Biochemist: The target is an RNA 2',3'-cyclic phosphodiesterase from Nitrosomonas, and the binder is a 64-residue minibinder.

Target sequence: MSSVAPSVRLFFALWPQEAVRKQLARLARRIADQCAGRCVRPENLHLTLAFIGEVDSSVVPILRQAGSAIHRTSFDLLLDKLHCWGKGSIIAAGVSQPCGELTVLVQDLRNQLSAAGVRYDTVKFVPHVTLVRNAKREPEQKHFPETIPPVAWAADRWSLVQSRPTPYGSAYQSFADWALASQDFDEHHRA

Starting binder: MKFTKEEVEEMVKEVGEELIEDEIREELIERVSKSDNPKNMAWAFLHQYGMEEIAEKLVKLLSQ

The two are predicted to dock like this:
């Protein structure tokens, strides 16, 4: 009976290191003040790579194996623009220029999920970090304010994450973590 | 379980269609109504736009 196993809601994401998280939290506070919105909690700041959704918990080992099969290098991500969604109620940091290494990571992940027979969303990948919700007005510009520098993020790890709803927003718990190898390591393997 | 386009449209109206841009709303309705797994489609699609709170409400309706 397929309904016996408990369901878990899962996604894969990049998680910022503490220094990057603090920069994003400061940006979120400044934008929230400007837009009369609510900051995403710093511990919840992330960039989703792939959303799996609700699955039986028996799928978790399959997802761990899929993630462990991916061997990609670290890369630099530059968050330098704002997305305004939800008719201005949701403000997210995004990129003005595509990041090829991020795109390849997402494609590798999608390929591994397909090979494992795991359903995942096929929506267009739009890299972003949600900063502010419930904004009452849009920011004046769709670019970072001139007084706030772009956020440079040396992406070096990603995770399989469980999402649980709470009255205060989503709570996230890591089920697996992977490192992105240094680029010096990658260059040595090309010989 | 599948839902008709009309059923999805009514659910989207209930969760706050005024908070979703017209182009995004139209694509949401199309994708969810065509999906064999409408709850996961709603989550995935709305999550791409940071609309996680709207997604939570819509998933609840799709679960009834």
């Amino acid at each position: 009976m397929s309904s016996v196993a408990p369901s878990v809601r899962l996604f894969f994401a990049l998680w910022p290191q503490e220094a990057v998280r603090k920069q994003l939290a400061r940006l979120a506070r400044r934008i929230a003040d400007q837009c009369a919105g609510r900051c995403v909690r710093p511990e919840n700041l992330h960039l989703t790579l792939a959303f799996i959704g609700e699955v039986d918990s028996s799928v978790v080992p399959i997802l761990r194996q899929a993630g462990s099969a991916i061997h990609r290098t670290s890369f630099d991500l530059l968050l330098d623009k704002l997305h305004c969604w939800g008719k201005g109620s949701i403000i997210a940091a995004g990129v003005s220029q595509p990041c090829g290494e991020l795109t390849v990571l997402v494609q590798d992940l999608r390929n591994q999920l397909s090979a494992a027979g795991v359903r995942y969303d096929t929506v267009k990948f739009v890299p972003h970090v949600t900063l502010v919700r419930n904004a009452k007005r849009e920011p004046e510009q769709k670019h970072f304010p001139e007084t706030i520098p772009p956020v440079a993020w040396a992406a070096d790890r990603w995770s399989l994450v469980q999402s649980r709803p709470t009255p205060y927003g989503s709570a996230y718990q890591s089920f697996a973590d992977w490192a992105l190898a240094s680029q010096d390591f990658d260059e040595h393997h090309r010989a | 379980m599948k839902f008709t386009k009309e059923e999805v449209e009514e659910m989207v109206k209930e969760v706050g269609e005024e908070l979703i841009e017209d182009e995004i709303r139209e694509e949401l309705i199309e994708r969810v109504s065509k999906s064999d797994n409408p709850k996961n489609m709603a989550w995935a699609f709305l999550h791409q736009y940071g609309m996680e709170e709207i997604a939570e409400k819509l998933v609840k309706l799709l679960s009834q």

Where do they meet?

Structural biologist: On target strands bearing R9, F51, W85, I90 and R133, and loops carrying G86, K87 and V123. The binder uses its third and fourth helices, their connecting loop, and a loop around its E21. All structures and binding effects here come from computational models, not measurements.

Biochemist: Take binder L19, which grazes target G86 and K87. What does L19→A do?

Structural biologist: The design ranks worse, with no reliable placement on the target. Leucine's bulk may support the binder's own loop.

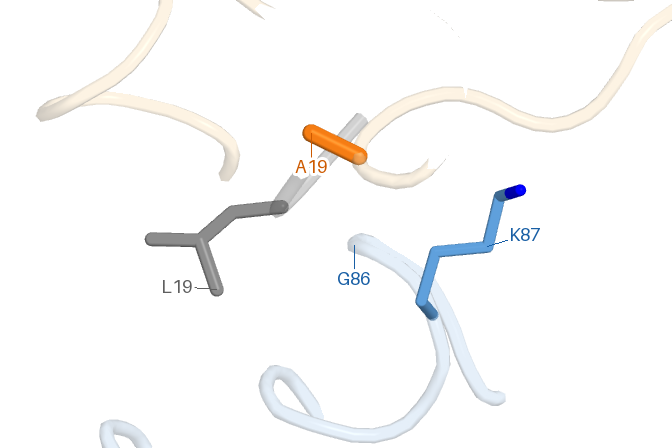
L19→A beside target G86 and K87, with the old side chain gray, the new one orange and target residues blue. Dashes in these pictures mark polar contacts in a single prediction; some don't hold up in repeat predictions, and the text doesn't count them.

Biochemist: Binder I24, in the second helix, just reaches target W85. What about I24→L?

Structural biologist: Predicted binding is unchanged. Leucine makes no consistent target contact, and small gains and losses elsewhere may cancel.

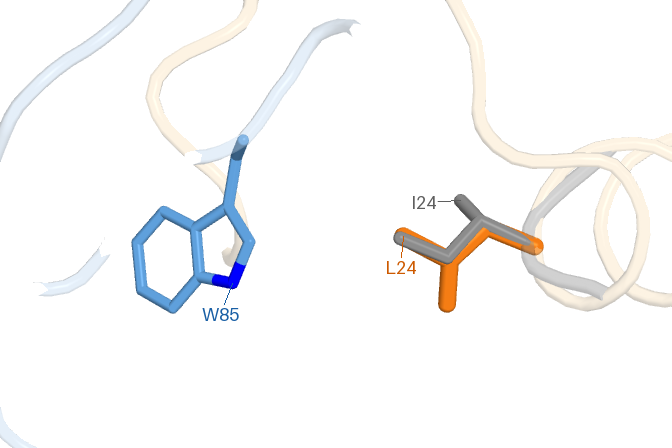
I24→L with target W85.

Biochemist: In the fourth helix, E52 forms a salt bridge with target R133 and a hydrogen bond to Y172. And E52→Q?

Structural biologist: It ranks about level with the parent sequence. Glutamine loses the Y172 bond but hydrogen-bonds to R133, so a neutral partner of the same length apparently suffices.

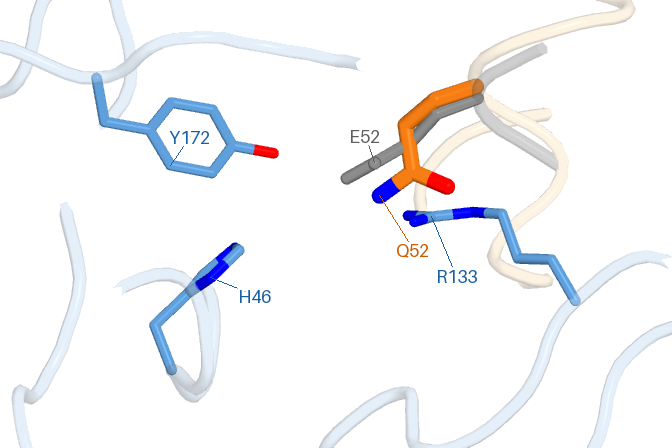
E52→Q with target H46, R133 and Y172.

Biochemist: The second helix's R31 brushes target T122 and V123. How does R31→Y fare?

Structural biologist: The prediction hardly moves. The ring rests against V123, but that contact seems too peripheral to matter.

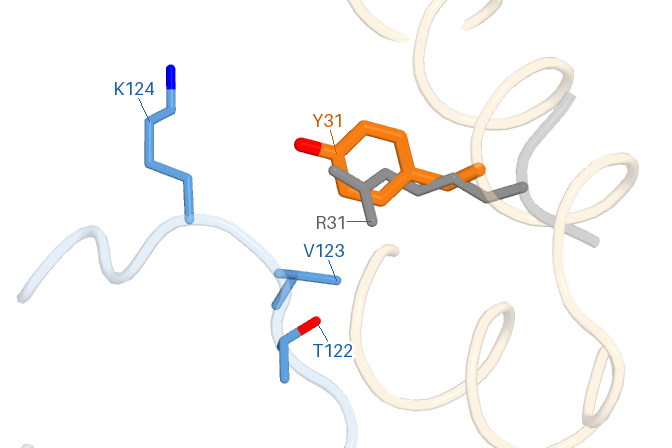
R31→Y with target T122, V123 and K124.

Biochemist: G50, in the binder's connecting loop, lightly touches target W85, I90, H128, T130 and R133. What happens with G50→H?

Structural biologist: It comes out far behind in the prediction, without a dependable bound arrangement. An imidazole ring is probably too big for such an enclosed spot.

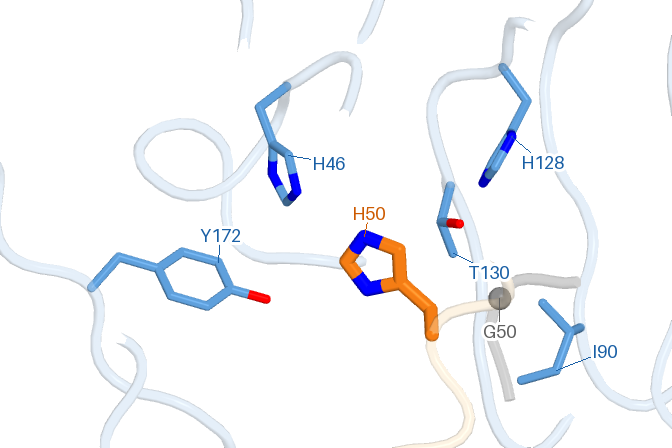
G50→H with target H46, I90, H128, T130 and Y172.

Biochemist: W43, in the third helix, lies against target R9. What of W43→Y?

Structural biologist: Predicted binding holds steady. Tyrosine meets both R9 and F51 on the target, so the smaller ring looks like an adequate substitute.

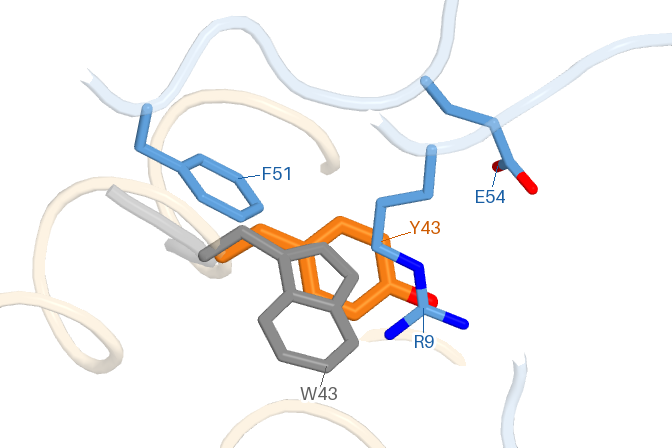
W43→Y with target R9, F51 and E54.

Biochemist: Binder E21 nestles against target W85, G86 and K87, hydrogen-bonding to the backbone of the latter two. And E21→Q?

Structural biologist: That ranks worse, and the model cannot place the binder with confidence. Carboxylates accept hydrogen bonds well from backbone NH groups, and K87 is positive, so the charge likely matters.

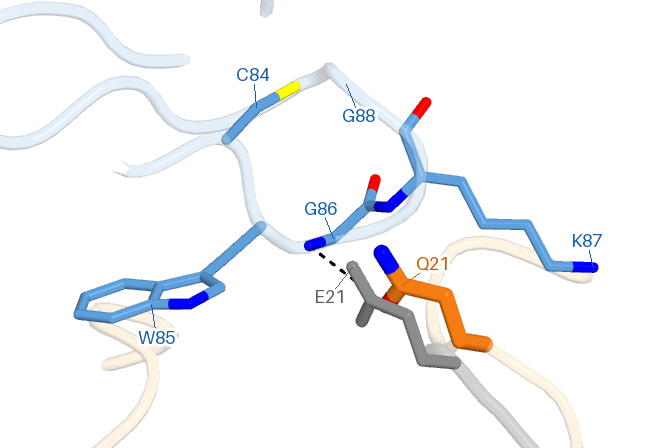
E21→Q with target W85, G86 and K87.

Biochemist: M41, in the third helix, skims target V123. How about M41→W?

Structural biologist: There is no real change in rank. Tryptophan presses against V123, and binder W43 gains contact with target G53, but the added surface apparently buys little.

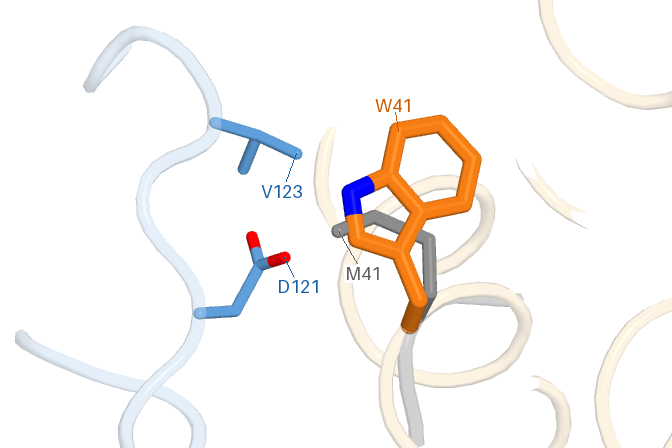
M41→W with target D121 and V123.

Biochemist: Binder Y49 leans on target W85. What follows from Y49→F?

Structural biologist: The design ties with the parent sequence in the prediction. Phenylalanine keeps the W85 contact, suggesting the hydroxyl is dispensable.

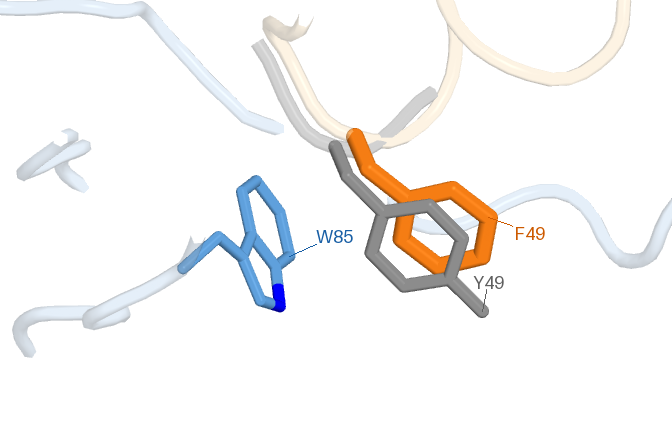
Y49→F with target W85.

Biochemist: M51, in the binder's connecting loop, sits against target W85 and I90. What about M51→K?

Structural biologist: Predicted binding is sharply reduced, and no convincing complex emerges. Burying a charge against those hydrophobic side chains is probably costly, especially near the target's positive K87.

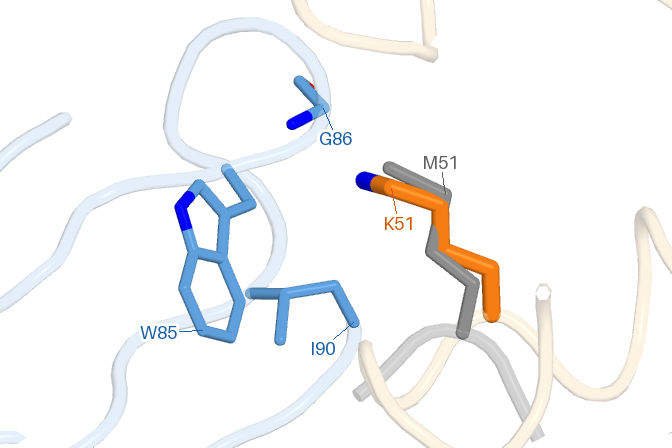
M51→K with target W85, G86 and I90.

Biochemist: Back to binder L19 and its faint contact with target G86 and K87. What does L19→W give?

Structural biologist: About the same rank. Tryptophan touches them just as faintly, while binder M51 loses contact with target I90. Alongside the alanine result, this suggests bulk matters here more than exact shape.

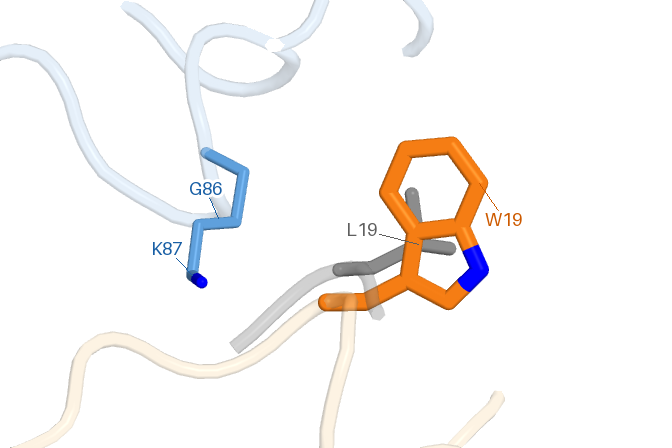
L19→W with target G86 and K87.

Biochemist: E56, in the fourth helix, makes a salt bridge with target R9. And E56→D?

Structural biologist: It comes out ahead in the prediction and becomes the parent sequence. Aspartate keeps the bridge, while binder A44 eases away from target D121. A shorter acid may lose less flexibility on pairing, though the contacts alone don't explain the gain.

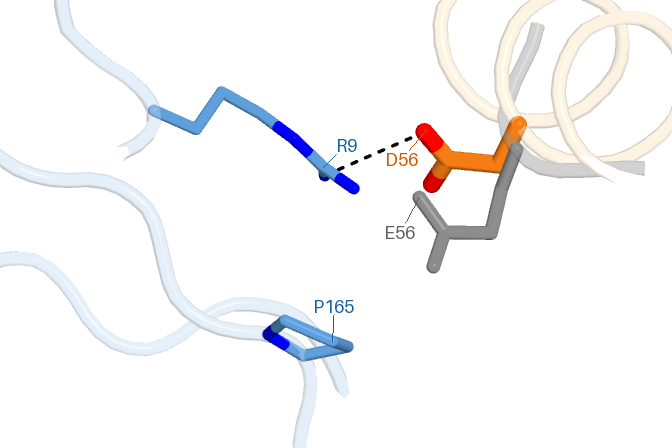
E56→D with target R9 and P165.

Biochemist: In that parent sequence, the third helix's A44 only grazes target F51, D121 and V123. What does A44→I do?

Structural biologist: Predicted binding is improved, and this swap is carried forward too. Isoleucine fits snugly against those residues, plausibly filling space alanine left empty. Binder E52 also settles against target R133 and hydrogen-bonds to S170, although binder M41 and H47 lose backbone hydrogen bonds to the target.

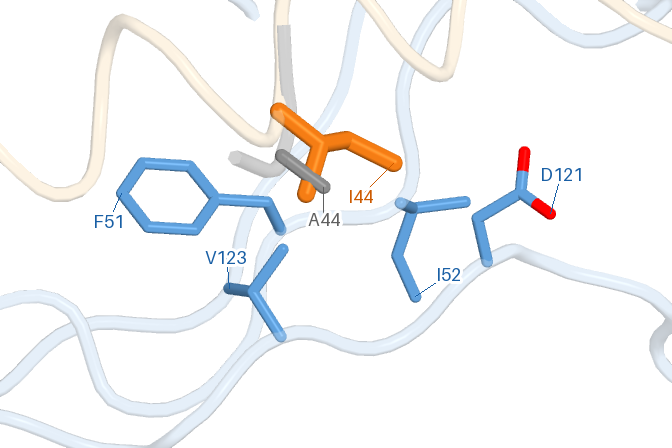
A44→I with target F51, I52, D121 and V123.

Biochemist: I20, in the loop with E21, has slight contact with target K87. How does I20→V do?

Structural biologist: It ranks worse. Valine brushes K87 much as before, so the contacts offer no explanation; the loop may simply be less well supported.

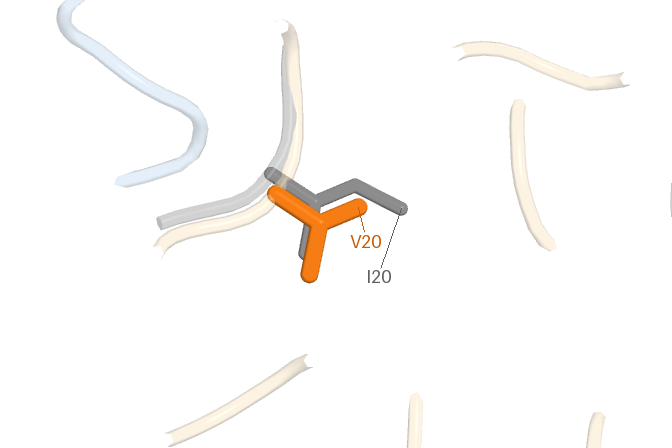
I20→V, with no target residue close enough to draw.

Biochemist: Binder E52 now lies along target R133, salt-bridging it and hydrogen-bonding to S170. What about E52→D?

Structural biologist: The design falls behind in the prediction. The bridge survives, but the close packing and the S170 bond go, despite new backbone hydrogen bonds nearby. Since glutamine was tolerated earlier, reach seems to count for more than charge.

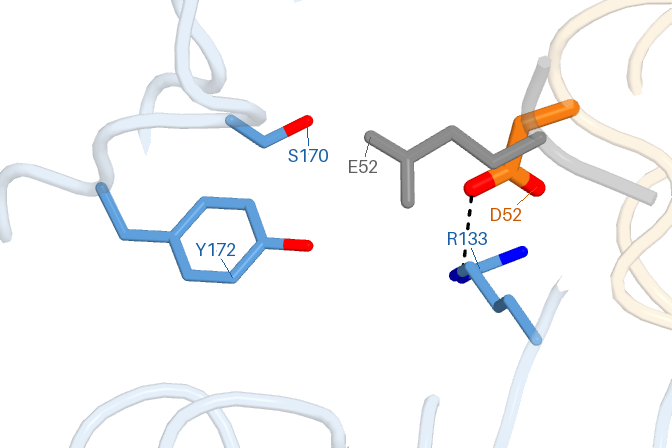
E52→D with target R133, S170 and Y172.

Biochemist: Binder G50 still sits loosely among target W85, I90, H128, T130 and R133. And G50→A?

Structural biologist: It ranks far better and becomes the parent sequence. Alanine tucks against W85, and its backbone hydrogen-bonds to R133. Binder I44 trades target F51 for Y120, and binder N40 lets go of target G53 and E54. The spot apparently has room for a methyl group, though not for histidine's ring.

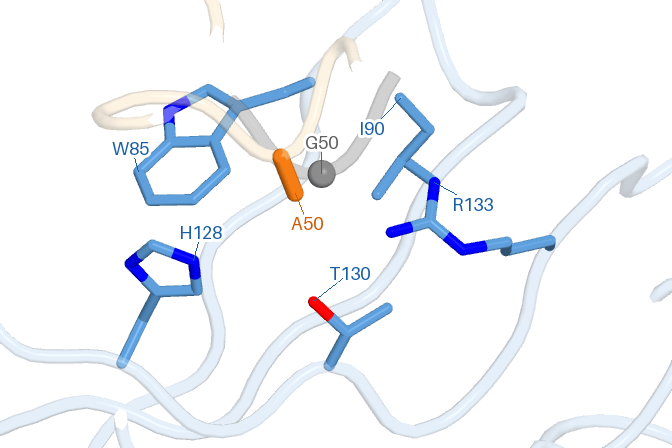
G50→A with target W85, I90, H128, T130 and R133.

Biochemist: Binder W43 now spans target F51, G53 and E54. What happens with W43→Q?

Structural biologist: Predicted binding is essentially unchanged, so tryptophan stays. Glutamine retains only the F51 contact, suggesting that a ring is optional here.

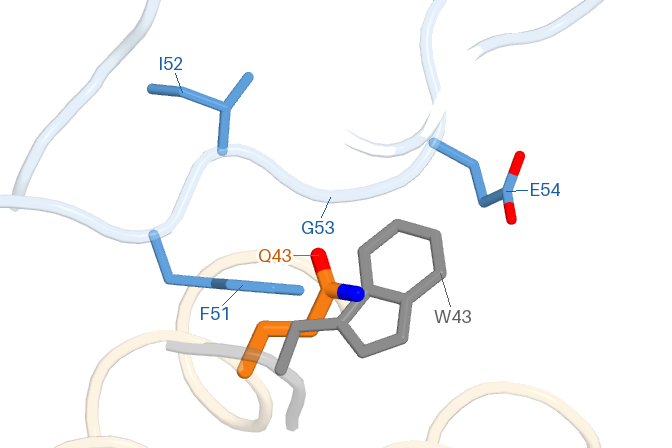
W43→Q with target F51, I52, G53 and E54.

Biochemist: Which design is best overall?

Structural biologist: The one combining E56→D, A44→I and G50→A. It ranks far better than the start, and its interface is predicted with confidence.

Final binder: MKFTKEEVEEMVKEVGEELIEDEIREELIERVSKSDNPKNMAWIFLHQYAMEEIADKLVKLLSQ

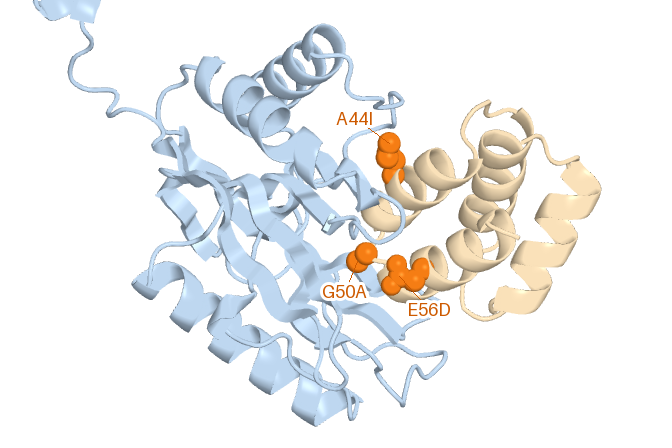
The final complex, with the target pale blue, the binder pale orange and the side chains that differ from the start as orange spheres.

Biochemist: So what does this target want from a binder?

Structural biologist: The predictions favor close hydrophobic fit flanked by acids. That means alanine at binder position 50 against target W85, an aromatic ring at 49 against the same residue, and isoleucine at 44 against target Y120 and V123. Glutamate at binder position 21 holds the target's G86 and K87 backbone, glutamate or glutamine at 52 reaches target R133, and the shorter aspartate at 56 pairs with target R9. Binder H47 and Q48 also sit in the interface, but no swap probes them.

On the binder, the predictions argue against a large ring at 50, lysine in place of M51, neutralizing E21, and shortening L19, I20 or E52. Positions 24, 31, 41 and 43 tolerate the swaps tried, with no predicted benefit.